# Substitutions in a minibinder against an archaeal P-II family nitrogen regulator

Target sequence: MKRIEAVFRAEKKWDVTDALTNNGVPYTVFQVEGIGKQLGEKDVGENYFKFSTLPKAMVVCYVEDDSVDSVQKTIADAARTGKRGDGIIVASDVFEAQRIRTSENL

Starting binder sequence: GEEEEARAQARLERAQEAAAEFSAEVERELGWRIFAELELDEDNEIFVDMVIVPAQPSPGNQVPREDALKVAEEMIEALAEAAQ

Predicted complex (target, then binder):
């Protein structure tokens, strides 16, 4: 089992969640804050660390190992605009998962 | 040209490695995860876009804004050093 975490543009929230729903993939979704900075920007005085901030959306999915590629593609296709700041998808191992209702291992 | 773009790409790769190392340290020390996207702009300068959340994020459990900005500042300093 893998945990998939994706951070993407807030305006793509419904596109992503609709795509996940249409593919039968359970998810958790919430808004987070993106923090942006131009690294090579020349600053004077106190403005050197001025950040740009904008809302992002985040989804978390727990998927079978053989579904990781399919779910990642579903999210990426729904979130993509082709411009900088489209976001990232991270997959990680799940050590243990259990259904709360039955205590069965997943 | 291709040589100038290759040097910019090498700087980006060093910054990406530093971002991964910094993020791993923050997660280990503070229990926060950093989702950082680094890209070259049209001037071959690095733009960083990041999100900082608790390791197990939920709608009611966010990193306080002031703390997130402080961690972001420290990350930017590390990336700038690595990208030199």

All structures and effects on binding described here come from computation, not from experiment.

## Candidate 1: A72S

The modelled interface deteriorates sharply. In the binder's second helix, A72 rests against target I35 and F51. Serine keeps I35 but loses F51, and the binder's second strand also sheds packing at F47 and M50. A hydroxyl probably suits this hydrophobic site poorly. The starting design remains the parent.

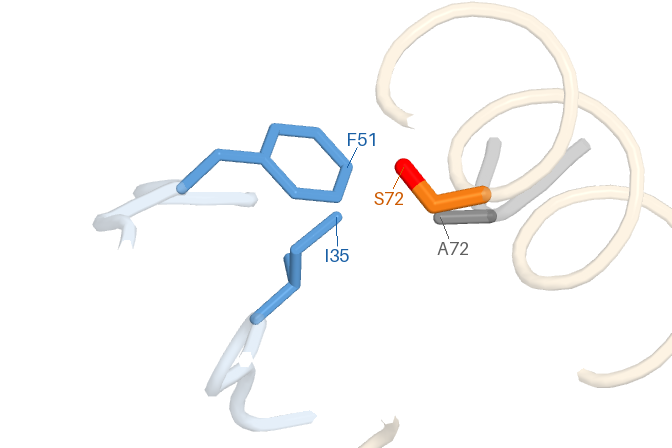
A72S beside target I35 and F51, with the old side chain gray, the new one orange and target residues blue. The close-ups each come from a single predicted structure, whose polar contacts are dashed; the text counts only contacts that most of the models share.

## Candidate 2: F35I, I52P and A72F

A large predicted loss follows, with no reliable placement of the binder. In the parent, first-strand F35 covers target E5, V7, M58, I88 and V90, while second-strand I52 only grazes target I35. Proline could disrupt that strand, and phenylalanine could crowd position 72, but the effects cannot be separated. The parent stays.

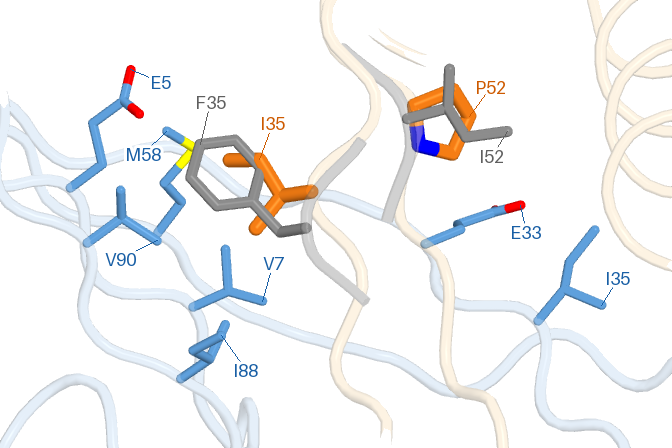
F35I and I52P with target E5, V7, E33, I35, M58, I88 and V90.

## Candidate 3: F35L

This candidate is superior by the score and becomes the parent. Leucine retains the ring's hydrophobic contacts with target V7, M58 and V90 but gives up E5 and I88. Nearby, binder R33 now packs against target E5, and binder E39 gains a hydrogen bond to the target's G85 backbone. The smaller side chain may let the strand settle differently, although some packing is lost elsewhere.

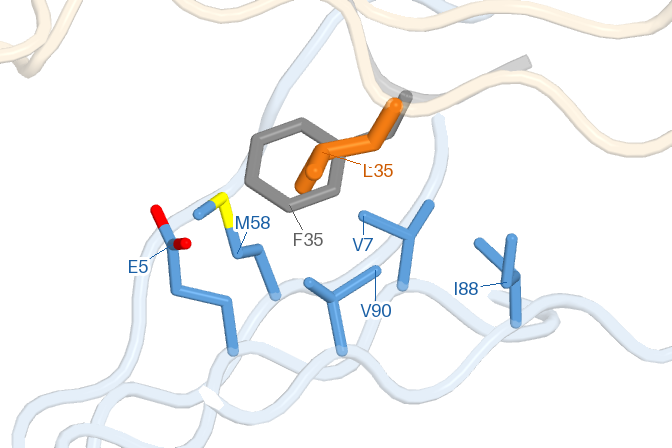
F35L with target E5, V7, M58, I88 and V90.

## Candidate 4: L40M, A72T and E77P

By the model, this candidate is much less likely to bind, and it is discarded. Its position on the target is uncertain. Binder L40 had little contact with target R84, whereas A72 and E77 lay against target F51 and F49. Proline may break the helix, and threonine adds polarity and branching at position 72; either could contribute.

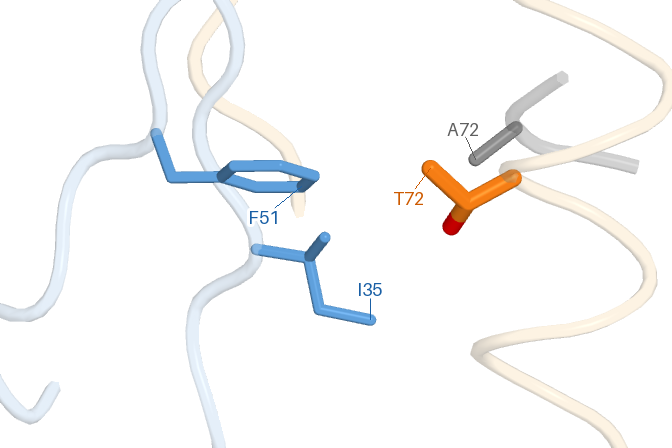
A72T beside target I35 and F51.

## Candidate 5: R65E and E77Q

The predicted loss is large, so the parent stands. Helical R65 formed a salt bridge with target E33. Glutamate removes it and brings a like charge toward that residue, a plausible cause of the decline. Binder Q77 also loses the packing on target F49, so the charge reversal is not isolated.

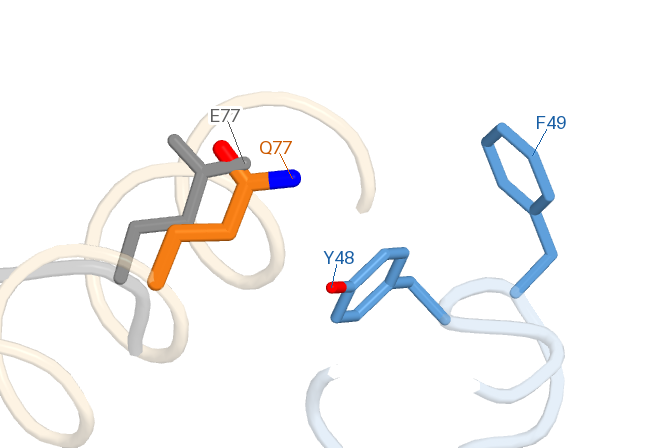
E77Q near target Y48 and F49.

## Candidate 6: L40I, E42K and E77R

The score is essentially unchanged, and the parent is retained. In the binder's loop, K42 forfeits the salt bridge that glutamate made with target R84. Binder I40 makes no lasting contact, and R77 only brushes target F49. These peripheral interactions appear dispensable in this combination.

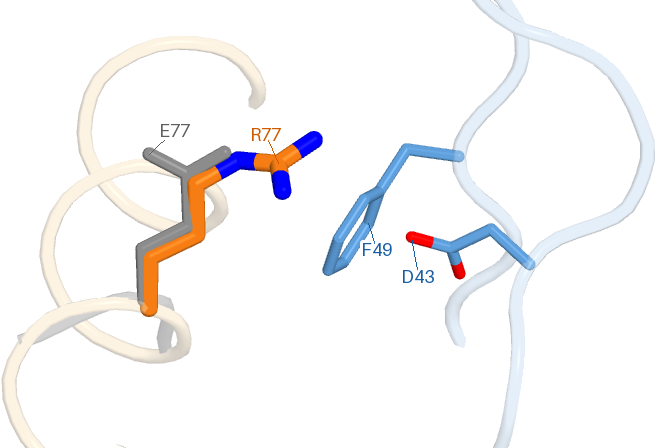
E77R near target D43 and F49.

## Candidate 7: M50I and A68R

The modelled interface improves, and both substitutions are carried forward. Helical A68 had no lasting contact, but arginine reaches target E33, joining binder R65 in pairing with that acid. Binder I50 loses methionine's packing on target I35 while preserving the backbone hydrogen bond, and neighboring D49 gains a hydrogen bond to the same backbone. The new salt bridge and isoleucine's preference for strands could both help.

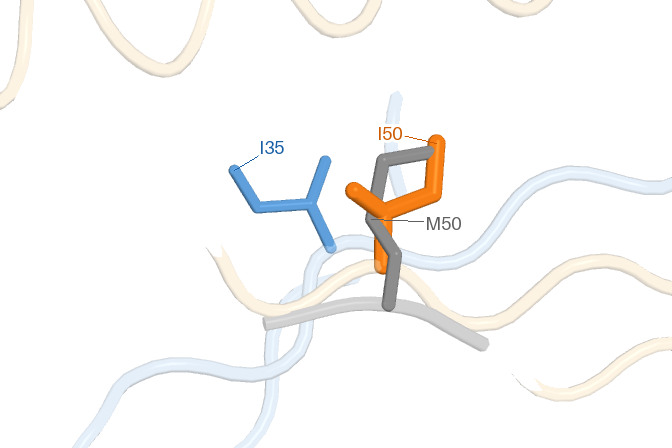
M50I beside target I35.

## Candidate 8: D41E, I50V and A72L

This candidate is far inferior by the score and is dropped, with no dependable bound arrangement. In the parent, D41 hydrogen-bonds to target Q38 and I50 pairs with the target's I35 backbone. Both replacements are conservative, whereas leucine adds considerable bulk where A72 meets target I35 and F51. Crowding there is a reasonable but unproven explanation.

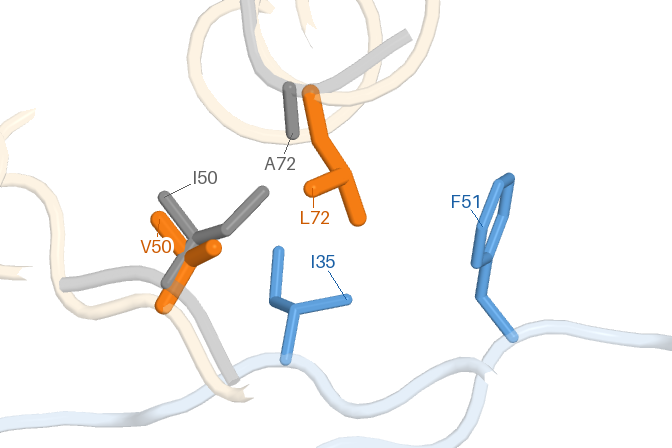
A72L and I50V with target I35 and F51.

## Candidate 9: E39K, E45Q and A55Q

A predicted loss leaves the parent in place. Binder Q45 still packs on target Q38, and Q55 keeps its backbone hydrogen bond to target R3. First-strand K39, however, loses glutamate's hydrogen bond to the target's G85 backbone and sets a positive charge against target R84, which may explain the decline.

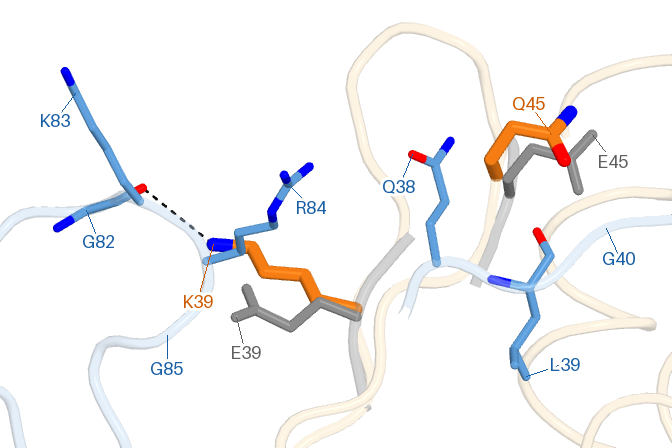
E39K and E45Q with target Q38, L39, K83, R84 and G85.

## Candidate 10: E37D, F47W and A83I

By the model, this candidate is more likely to bind, and it becomes the parent. On the second strand, W47 keeps target K37 and Q38 and exchanges G36 for R84, whose positive side chain can pack favorably against an indole. At the helix end, I83 packs on target L39, which alanine scarcely reached. Binder D37 retains target I88 but loses the hydrogen bond to the G87 backbone. The added packing may outweigh this loss, though no substitution can be credited alone.

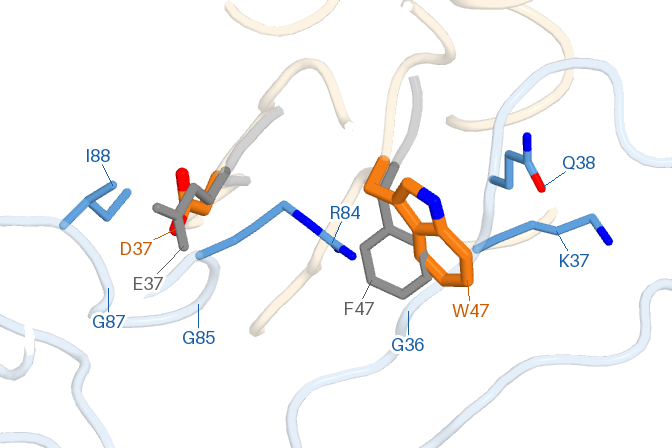
F47W and E37D with target G36, K37, Q38, R84, G87 and I88.

## Candidate 11: D41Y and V48D

The modelled interface deteriorates greatly, and neither substitution is kept. Binder Y41 packs on target R84 as aspartate did. The larger change is on the second strand, where V48 paired with the target's K37 backbone and packed on L39. Aspartate abandons both for a hydrogen bond to the target's G85 backbone. Its charge and weak strand preference probably disturb the pairing between the proteins.

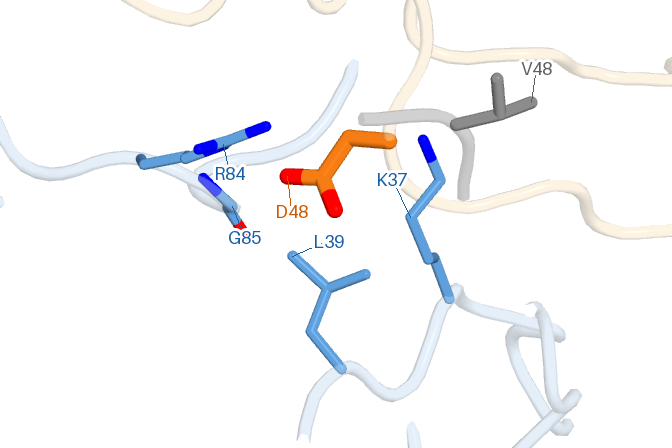
V48D with target K37, L39, R84 and G85.

## Candidate 12: V48I, P59S and E73L

The result is inferior by the score, so the parent continues. Binder I48 preserves valine's contacts, but S59 in the loop loses proline's packing on target F30. On the helix, L73 contacts target F51 instead of F49, while binder I76 and E77 lose F49 and A72 loses F51. Reduced cover of these aromatic rings may account for the loss.

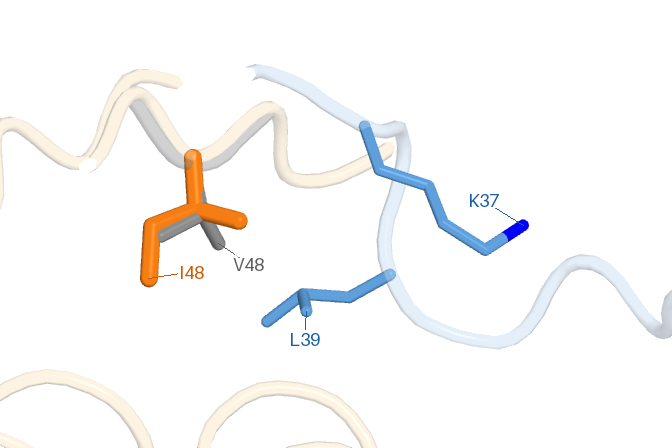
V48I beside target K37 and L39.

## Candidate 13: D37L and W47D

The model finds little difference, and the parent is kept. Binder L37 packs on target G85 and G87 in place of I88. Binder D47 trades tryptophan's packing for a hydrogen bond to target Q38 and a salt bridge with R84. This polar region seems to accept either an aromatic surface or a complementary charge.

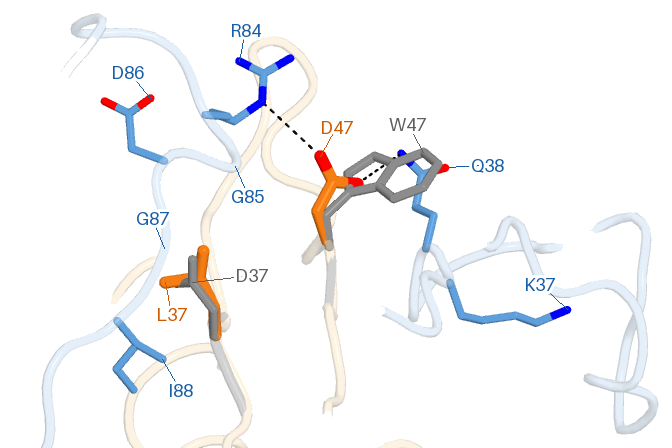
W47D and D37L with target K37, Q38, R84, G85, G87 and I88.

## Candidate 14: E39K, Q62N and R65K

A large predicted loss rules this candidate out. Binder K39 again lacks the hydrogen bond to target G85. The shorter N62 no longer reaches the target's Q31 backbone, and K65 replaces the salt bridge to target E33 with a marginal contact. Binder D49 also loses its bonds to target I35 and K56. These polar interactions probably depend on reach and geometry as well as charge.

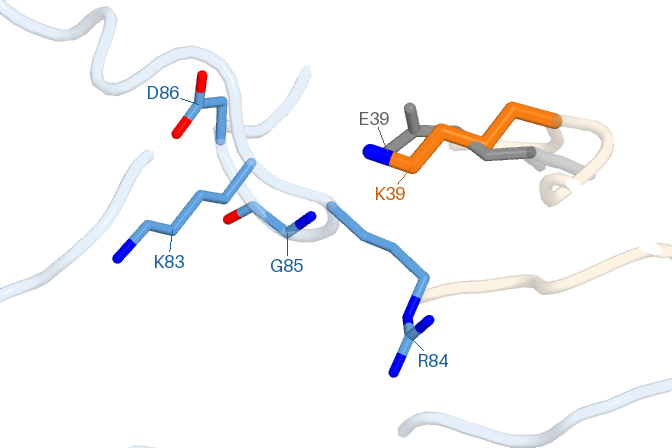
E39K with target K83, R84, G85 and D86.

## Candidate 15: R33S and L69W

The model rates this candidate less likely to bind than the parent, which stays. On the first strand, serine cannot sustain arginine's salt bridge with target E5. On the helix, W69 packs against target F51 and T53 instead of I35. The new aromatic contacts apparently do not repay what is lost.

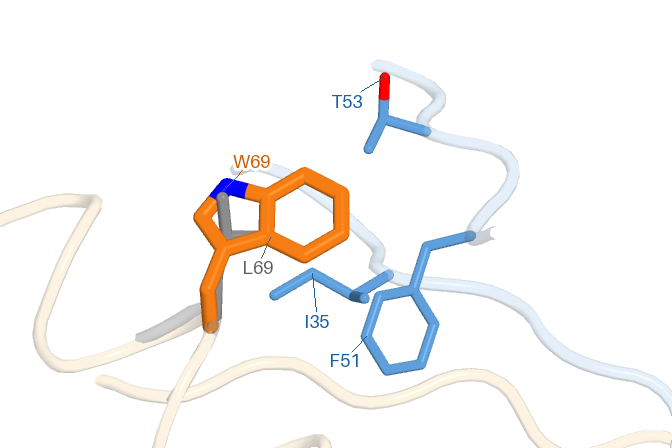
L69W with target I35, F51 and T53.

## Candidate 16: L35F, E77R and A80E

The modelled interface holds level, and the parent is unchanged. Binder F35 adds target E5, M58 and I88 to leucine's V7 and V90, while R77 maintains packing on target F49. Helical E80, unlike alanine, packs on target L39 and hydrogen-bonds to the G40 backbone. More contacts thus bring no predicted gain. Leucine's earlier advantage may depend on context or be offset by the other substitutions.

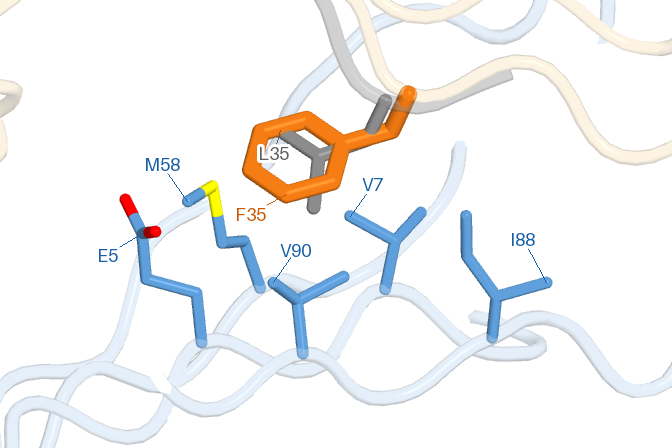
L35F with target E5, V7, M58, I88 and V90.

## Candidate 17: I50K, V51L and E77W

This candidate is much inferior by the score and is set aside, its binding position unresolved. In the parent, I50 pairs with the target's I35 backbone, V51 packs on target V7 and V32, and E77 touches target F49. Replacing adjacent β-branched residues, one with a charged side chain, may unsettle the second strand, although tryptophan's effect is unknown.

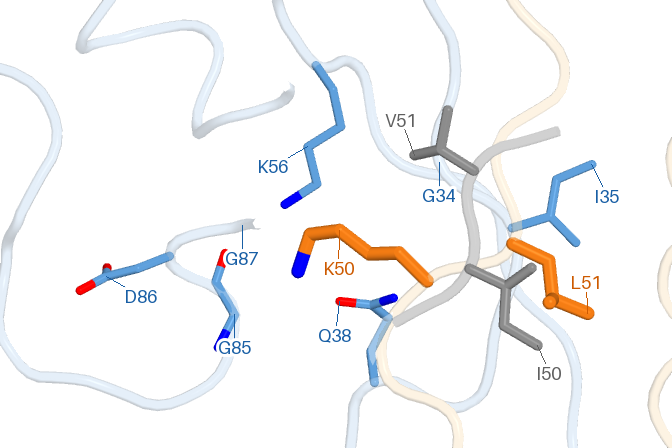
I50K and V51L with target G34, I35, Q38, K56 and G85 to G87.

## Candidate 18: P59E, I76L and E77A

Neither a predicted gain nor a loss emerges, and the parent remains. Binder E59 keeps proline's contact with target F30. On the helix, L76 retains target K37 but loses L39, F49 and F51, and A77 loses F49. The contacts do not explain why so much lost packing is tolerated.

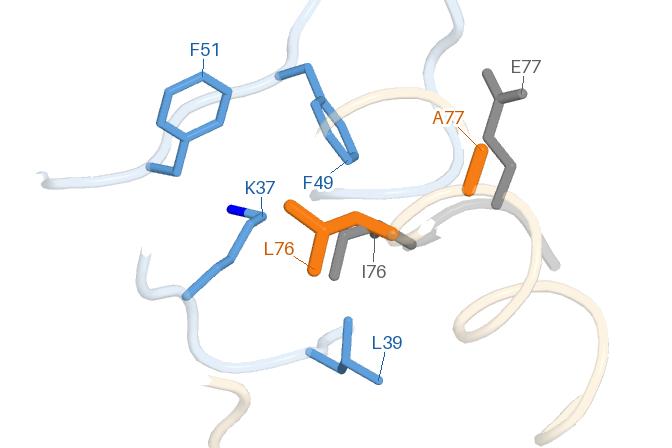
I76L and E77A with target K37, L39, F49 and F51.

## The resulting design

Candidate 10 is the best overall, carrying F35L, E37D, F47W, M50I, A68R and A83I. It is far superior to the starting design by the score, and its interface is predicted with confidence.

Final binder sequence: GEEEEARAQARLERAQEAAAEFSAEVERELGWRILADLELDEDNEIWVDIVIVPAQPSPGNQVPREDRLKVAEEMIEALAEAIQ

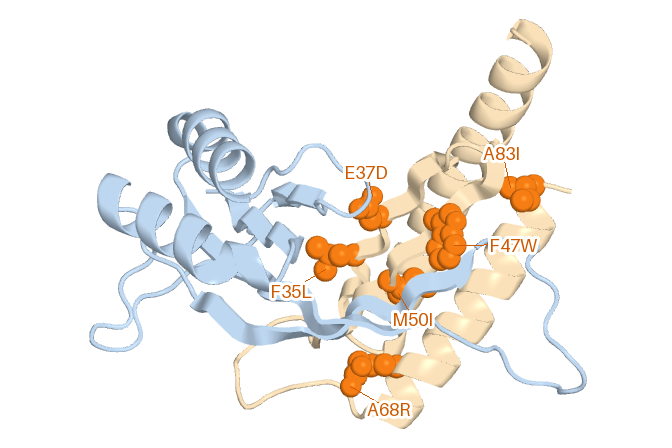
The final complex, with the target pale blue, the binder pale orange and side chains that differ from the start shown as orange spheres.

## What the predictions favor for this target

The predictions favor a binder strand whose positions 46, 48 and 50 pair with the backbone of target L39, K37 and I35. Hydrophobic, β-branched residues suit this strand, as does valine at 51 against target V7 and V32. Leucine at binder position 35 suits the patch around target V7 and V90, with phenylalanine a possible alternative.

On the helix, the model prefers alanine at 72 against target I35 and F51: serine alone is damaging, and every combination with a larger residue there fares badly. The best design also places L69 on target I35 and I83 on target L39, while position 77 tolerates varied side chains.

Around this core, the favored polar contacts are binder R33 with target E5, R65 and R68 with target E33, D49 with target K56, and Q62 with the target's Q31 backbone. Near target R84, the predictions favor glutamate at 39 and accept tryptophan or aspartate at 47. They argue against lysine at 39, charges at 48 or 50, replacing R65, and introducing proline within the strand or helix, although these warnings all rest on combined substitutions.